# Reshaping a minibinder against an arginine phosphatase

The starting design was a helical minibinder of 94 residues that rested its third and fourth helices against the low molecular weight protein arginine phosphatase of Candidatus Epulonipiscium sp.

Target sequence: MMRKILFVCTGNTCRSPMAQALAQHEFEKIDNQVEFFSRGLAVFAPSPPSKNALLIMQQYELDISYHQATQIQEEDIQVADLVLTMTREHKQYLTHHYPQWEYKVFTLKEYVEQEELDILDPFGGSLQTYQECAKDLQKQIILLSQKIK

Starting binder: DAEDVIEEFAEKFGEKAKKIAEKKLKLARKVIEKADEDEDDFSHYVDRIMFKVMVDFDRLDDMSSDEGKHFFRLLKRLFDALMEEFEERRRRRR

Here is the predicted structure of the unmutated complex.
């Protein structure tokens, strides 16, 4: 039974914290007890989510201000039942360094069978760019909730 | 100092690793020169730059897990040096 899902992006300040919050919210709505967490591949100092990620999540009535960017460790991959990366480059990095865990590592869009495989990085963009990213993430997460029960 | 870290890359991982790190260091310093970004935004740019160092180097060298941990610690030191350069630049503009 699927219990724990890990979202991965580069810095753990934009895409993966938003994905974590959106996914926890969507799965709670359907009484699915899956736990979500998120990590970054290159986190050199703890930091809060970007300002625009905080603002966009507030529009979804979600508070991610508690989040601190956290560097991924092998133990995170080991305990996760499924690892969902934001991009193919993230997936390739993880599968290269942890080939024994390749069987549970997918991009989010790949896992939910979309033709586009990457969630675009909103960093450096406007609030509207973050809104488009969050909308894309929410769409994929709804598909994810339909795929796993 | 960033240059000291770059020389350590060469000593530990070879000239190709040094060249990759130097290329990315130059990119990060161009961002510092613009000086309009806040500290959080700059650190996020550097994270992305350092990830590209990680990816580019992985394609050139099949490091063990322990070697990879050492490589990551050198990237941490480079990150710290760049954050110090950024803060120094910001103080000079005031």
């Amino acid at each position: 039974m699927m219990r724990k899902i890990l979202f991965v992006c580069t810095g753990n300040t934009c895409r993966s914290p938003m994905a974590q919050a959106l996914a926890q919210h969507e799965f709670e709505k359907i009484d699915n007890q899956v736990e979500f967490f998120s990590r970054g591949l290159a986190v050199f100092a703890p930091s809060p989510p970007s300002k625009n990620a905080l603002l966009i999540m507030q529009q979804y009535e979600l508070d991610i201000s508690y989040h601190q960017a956290t560097q991924i460790q092998e133990e995170d991959i080991q305990v996760a039942d499924l690892v969902l990366t934001m991009t193919r480059e993230h997936k390739q990095y993880l599968t290269h360094h942890y080939p024994q865990w390749e069987y549970k590592v997918f991009t989010l869009k790949e896992y939910v069978e979309q033709e586009e495989l990457d969630i675009l990085d909103p960093f450096g963009g406007s609030l509207q760019t973050y809104q488009e990213c969050a909308k894309d993430l929410q769409k994929q997460i709804i598909l994810l909730s339909q795929k796993i029960k | 100092d960033a240059e000291d870290v770059i020389e350590e890359f060469a000593e530990k991982f070879g000239e190709k690793a040094k060249k990759i790190a130097e290329k990315k260091l130059k990119l990060a310093r161009k961002v510092i020169e613009k000086a309009d970004e806040d500290e959080d935004d700059f650190s996020h740019y550097v994270d992305r730059i350092m990830f590209k160092v990680m990816v580019d180097f992985d394609r050139l060298d099949d490091m063990s897990s322990d070697e990879g941990k050492h490589f990551f610690r050198l990237l941490k030191r480079l990150f710290d040096a760049l954050m110090e350069e950024f803060e120094e630049r910001r103080r000079r503009r005031r």

From helix 3, the binder's F51 nestled among target residues T10, L41, E89, H90 and Y93. The binder's H44, Y45 and R48 gathered around the target's F123, with R48 also pairing with target D121. Nearby, the binder's M50, F72, L75, K76 and F79 surrounded the target's F44.

All structures and outcomes here were computed, and none was measured. Each round made replacements in the binder and compared the result with the current lead, the best design up to that point.

## Round 1: D58M

D58M outperformed the starting design in silico and became the current lead. The aspartate had touched the target's H96 and H97, hydrogen bonding to the latter. Methionine gave up that bond and lay against target Y93 and H96, suggesting that these rings welcome a flexible, nonpolar neighbor. Elsewhere, the binder's R59 gained a salt bridge to target E89.

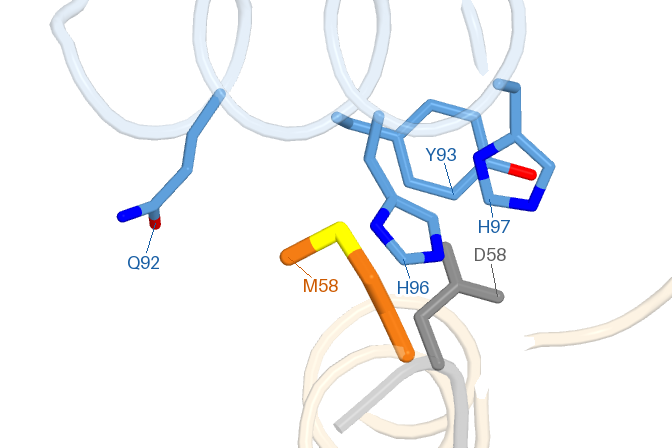
D58M near target Q92, Y93, H96 and H97, with the old side chain in gray, the new one in orange and target residues in blue. The close-ups each come from a single predicted structure, whose polar contacts are dashed; some don't hold up in repeat predictions, and the text doesn't count them.

## Round 2: D40V + D47N

D40V + D47N was predicted to be helpful, and both were kept. Position 40 went from having no stable contact to grazing the target's S47 and P48. At 47, where aspartate had only skimmed the surface, asparagine settled against target A42. Shedding negative charge may have eased the approach to these uncharged loops, though the credit could not be divided.

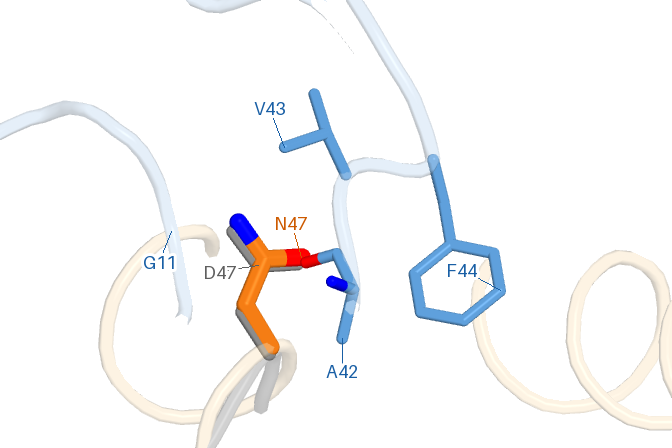
D47N beside target G11, A42, V43 and F44.

## Round 3: G68H

G68H outperformed the current lead in silico and was carried forward. Glycine, having no side chain, had made no lasting contact. Histidine reached from helix 4 to hydrogen bond with the target's Y93 and lean on its H97, so a polar ring seems to have filled unused space.

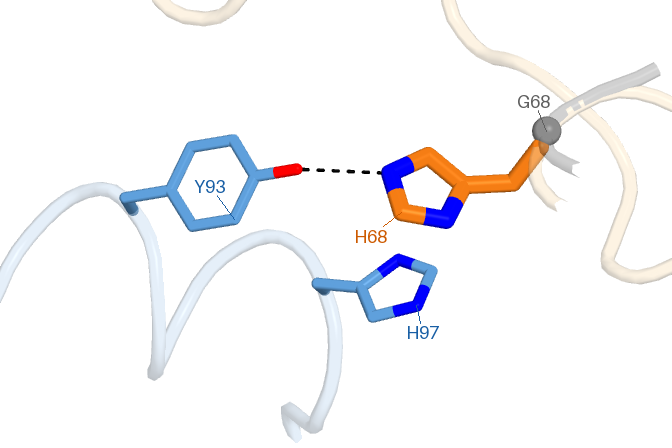
G68H with target Y93 and H97.

## Round 4: V55W + F79L

V55W + F79L underperformed badly in silico and was dropped. Valine had rested on the target's E89, and phenylalanine on its F44 and A45, but the variant could not be placed reliably. Tryptophan may have crowded the interface, or leucine may have covered too little of it.

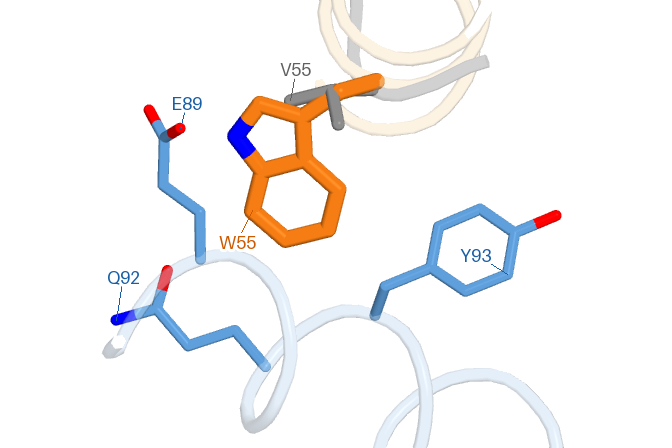
V55W near target E89, Q92 and Y93.

## Round 5: R48Y + M50L + M54A

The combination R48Y + M50L + M54A was predicted to be very harmful and was discarded. Tyrosine lost the arginine's salt bridge to target D121 and its contact with F123. Leucine still met target F44, while alanine kept target Y93 but no longer reached A42. Both the lost charge and the shorter side chain at 54 were plausible causes.

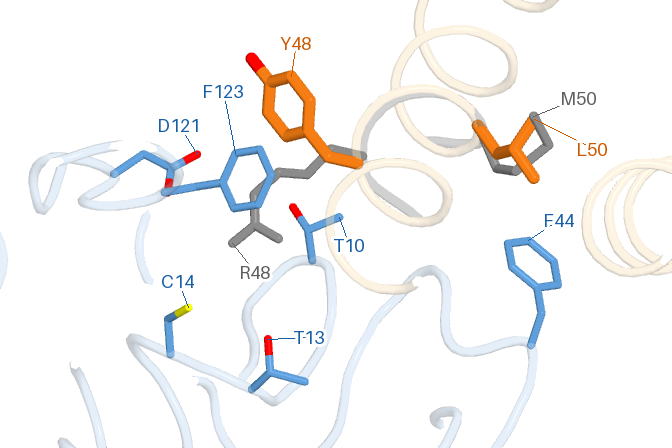
R48Y and M50L with target T10, T13, C14, F44, D121 and F123.

## Round 6: M50R + R59H

With M50R + R59H, the design fell far behind in silico, and the current lead stayed. No dependable binding pose emerged. The pair put a charge where methionine had covered the target's F44 and removed the arginine that paired with target E89, either of which could have been costly.

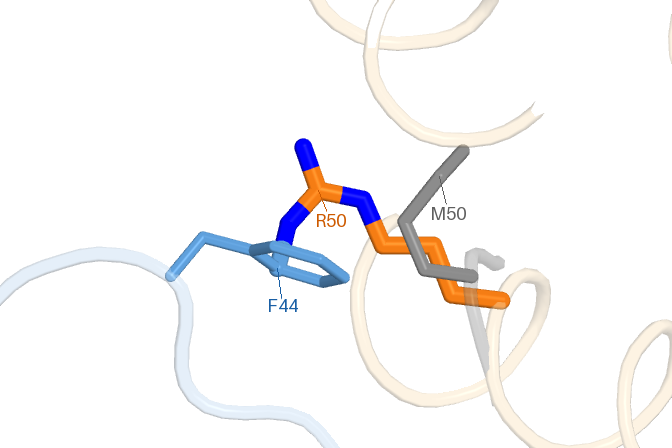
M50R next to target F44.

## Round 7: F51T

F51T alone was predicted to be severely harmful and was rejected. Phenylalanine had filled the space between target T10, L41, E89, H90 and Y93. With threonine, the complex had no trustworthy arrangement, which suggests that a small polar side chain could not stand in for the ring as an anchor.

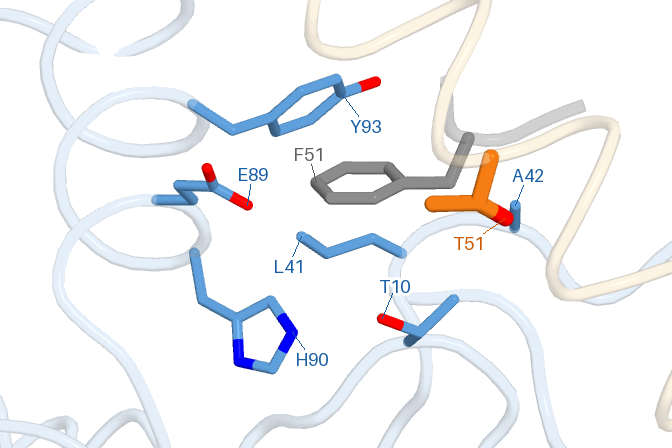
F51T among target T10, L41, A42, E89, H90 and Y93.

## Round 8: R48Y + D62S + F79L

R48Y + D62S + F79L underperformed by a wide margin in silico and was set aside. The original residues had supplied the salt bridge to target D121, a hydrogen bond to target H96, and cover for target F44 and A45. The variant's position was too uncertain to show which change mattered.

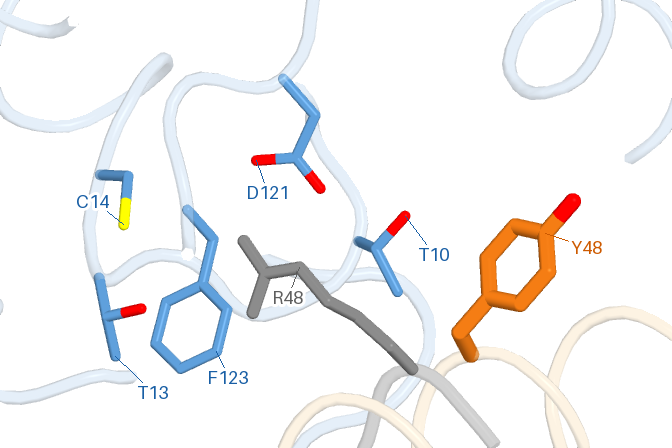
R48Y near target T10, T13, C14, D121 and F123.

## Round 9: F72Y

F72Y was predicted to be harmless but no real help, so phenylalanine stayed. Tyrosine preserved the contacts with the target's F44 and Q71 and added a hydrogen bond to the backbone of its V43. That bond may only have repaid the cost of taking a hydroxyl out of water.

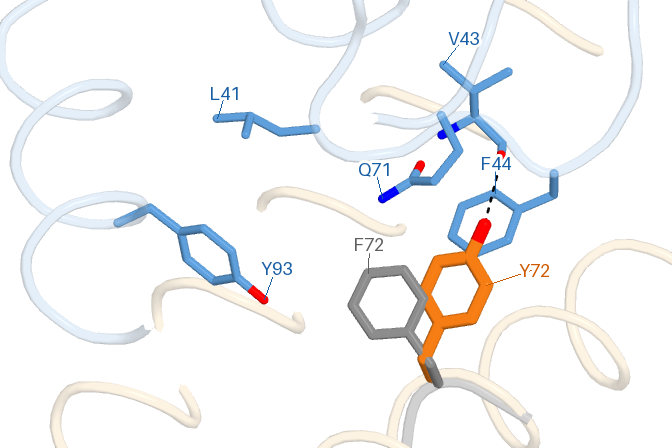
F72Y with target L41, V43, F44, Q71 and Y93.

## Round 10: R48Y

On its own, R48Y underperformed heavily in silico and was not kept. Arginine had paired with target D121 and lain against F123, despite the like charge of target R15 close by. Tyrosine merely brushed target T10 and D121, and the binder's D38 also lost its salt bridge to target K51. A long, positive side chain appeared important here, and this replacement could have accounted for much of the damage in rounds 5 and 8.

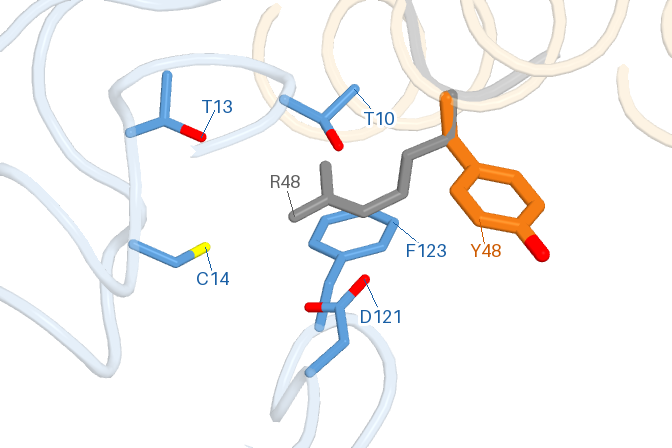
R48Y and target residues T10, T13, C14, D121 and F123.

## Round 11: Y45L + K52R + F72M

Y45L + K52R + F72M outperformed the current lead in silico and took its place. Leucine maintained contact with target F123, and methionine kept target F44 while letting go of Q71. The lysine at 52 had by now lost its initial salt bridge to target E89, and arginine restored it. The binder's N47 also gained a hydrogen bond to the backbone of target F44. These polar links may explain the gain, but no replacement was tested separately.

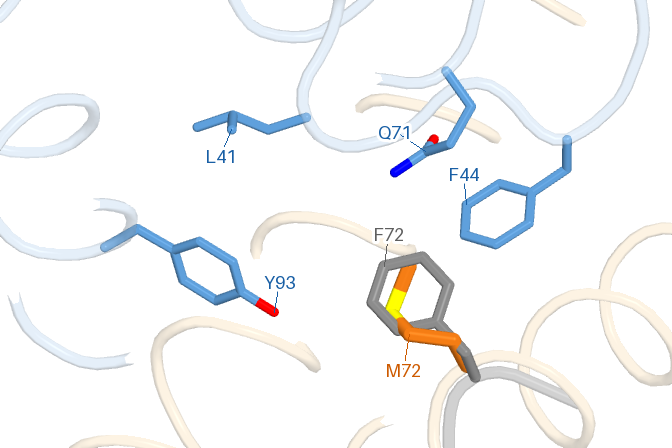
F72M beside target L41, F44, Q71 and Y93.

## Round 12: H44Q + F51D + F79Y

Together, H44Q + F51D + F79Y were predicted to be highly harmful, and none was retained. No credible pose remained. Histidine had touched target T13, S50 and F123 and hydrogen bonded to S47 and the P48 backbone, while F79 of the binder had covered target F44 and A45. Given round 7, F51D was a likely culprit, since it removed the anchoring ring and put a negative charge near target E89.

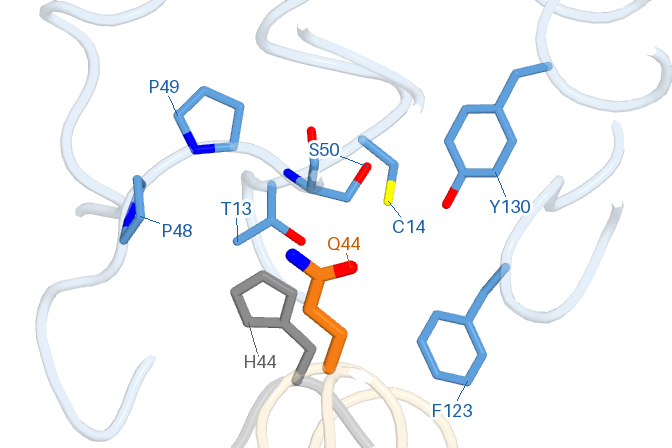
H44Q with target T13, C14, P48, P49, S50, F123 and Y130.

## Round 13: D1G + R93M

D1G + R93M ran about level with the current lead in silico and was not adopted. These positions lay at the ends of the binder, and neither engaged the target before or after.

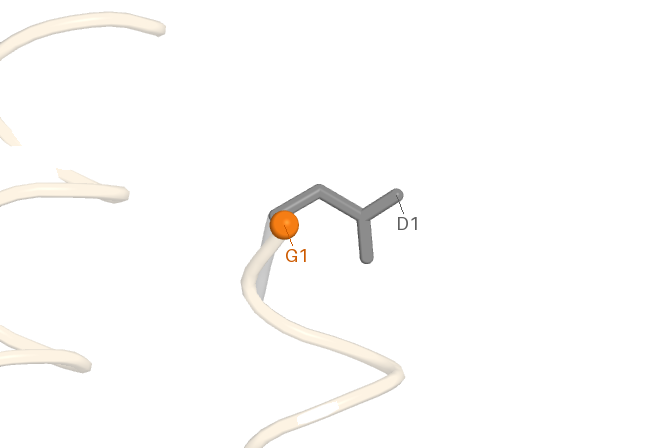
D1G, with no target residue close enough to be drawn.

## Round 14: M72E

M72E was predicted to be harmful, so methionine remained. Glutamate only grazed the target's F44 and Q71, and the binder's N47 lost its bond to the F44 backbone. Phenylalanine, tyrosine and methionine had all rested on that target ring, suggesting that position 72 needed an uncharged, largely nonpolar surface.

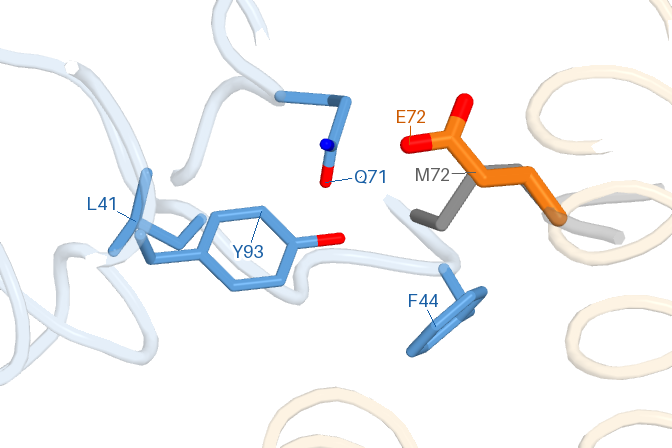
M72E near target L41, F44, Q71 and Y93.

## Round 15: R52K + M54Y + L75I

R52K + M54Y + L75I underperformed sharply in silico, leaving the current lead unchanged. Lysine failed to hold the salt bridge to target E89, while isoleucine still touched target F44. Tyrosine kept target Y93 but traded A42 for H97, to which it hydrogen bonded. The binder's N47 lost both target A42 and its backbone bond, hinting that helix 3 had shifted.

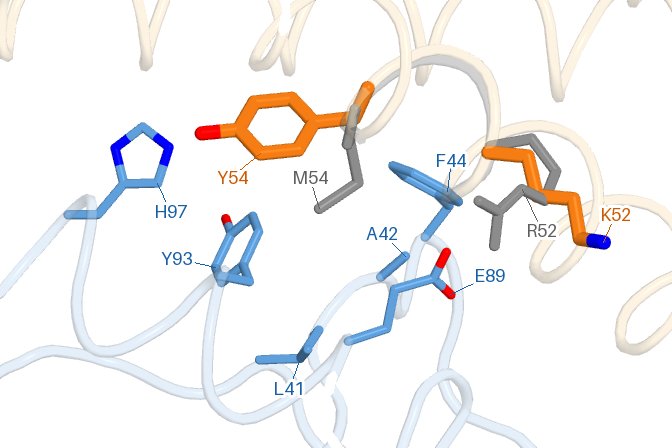
M54Y and R52K with target L41, A42, F44, E89, Y93 and H97.

## Round 16: M54F + D61E

M54F + D61E was predicted to be strongly harmful and went no further. Position 61 had no stable contact with either side chain. Like tyrosine, phenylalanine at 54 swapped target A42 for H97, and the binder's F51 slipped away from target E89 and H90. A rigid ring at 54 may have disturbed the neighboring anchor, although it was never tried alone.

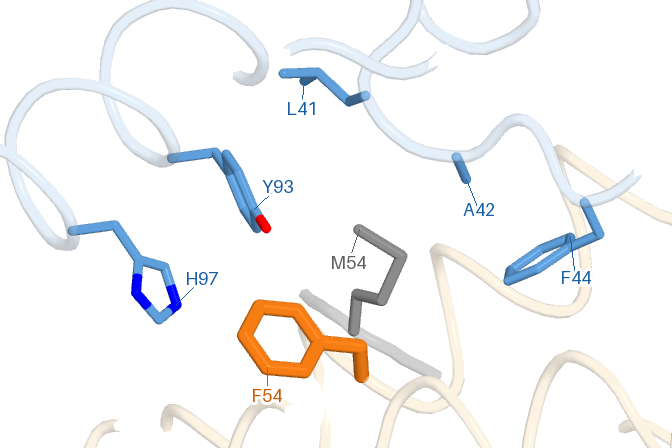
M54F among target L41, A42, F44, Y93 and H97.

## Round 17: R48W + F51W + R52L

The set R48W + F51W + R52L underperformed in silico and was left behind. Tryptophan at 51 kept most of the phenylalanine's contacts, missing only target A42, so a large ring seemed able to occupy the site. The new residues at 48 and 52 made no lasting contact, and the vanished salt bridges to target D121 and E89 offered a likelier explanation.

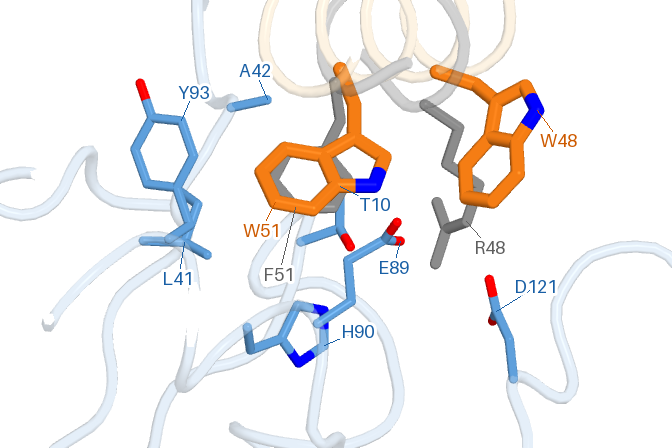
F51W and R48W with target T10, L41, A42, E89, H90, Y93 and D121.

## Round 18: K24Q + I49L + S65K

K24Q + I49L + S65K was predicted to be helpful and became the current lead. Positions 24 and 49 had no stable target contact before or after. At 65, lysine formed a salt bridge to target E74, which serine had not reached. That was the most visible explanation, though the other replacements could have contributed through the binder's own fold.

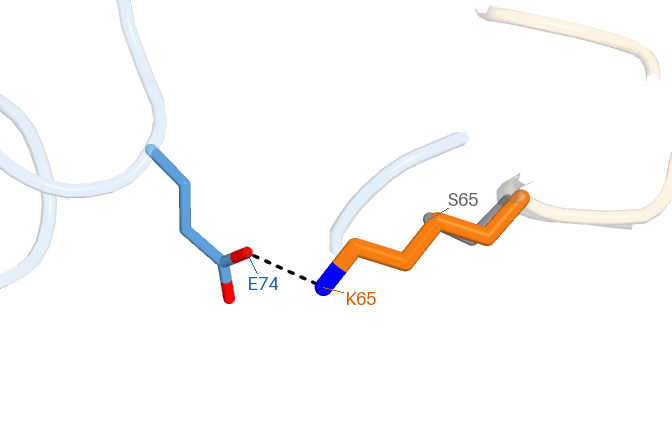
S65K beside target E74.

## The final design

The best design overall came from round 18 and carried K24Q + D40V + Y45L + D47N + I49L + K52R + D58M + S65K + G68H + F72M. It far outperformed the starting design in silico, and its interface was predicted with confidence.

Final binder: DAEDVIEEFAEKFGEKAKKIAEKQLKLARKVIEKADEDEVDFSHLVNRLMFRVMVDFMRLDDMSKDEHKHFMRLLKRLFDALMEEFEERRRRRR

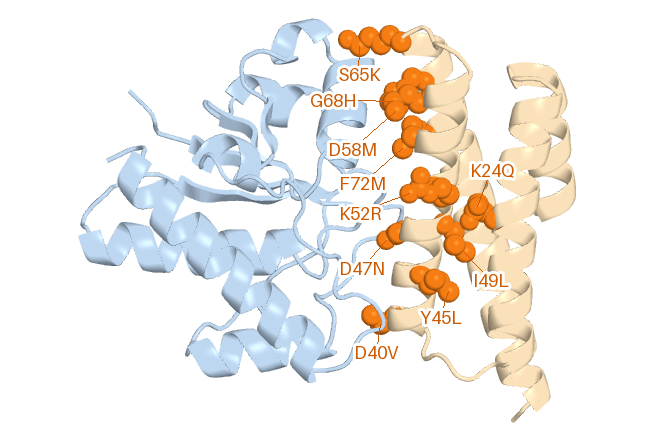
The whole final complex, with the target in pale blue, the binder in pale orange and side chains that differ from the start as orange spheres.

## What this target wants from a binder

The predictions favor a large aromatic anchor at binder position 51, with phenylalanine the best supported, and arginine at 48 to meet target D121 and F123. Single replacements backed both choices. They also favored methionine at 58 and histidine at 68, against the patch formed by target Y93, H96 and H97.

Around target F44, the best models place nonpolar side chains at binder positions 50, 72, 75 and 79. Evidence from combined replacements further supports methionine at 54, asparagine at 47, arginines at 52 and 59 facing target E89, and lysine at 65 facing target E74. The binder's H44 provides modelled hydrogen bonds to the target loop at S47 and P48.

The predictions argue against a small polar residue at binder position 51, an aromatic in place of the arginine at 48, and a negative charge at 72. More tentatively, they discourage shrinking position 54 or giving it a ring, since every such variant lost that position's contact with target A42.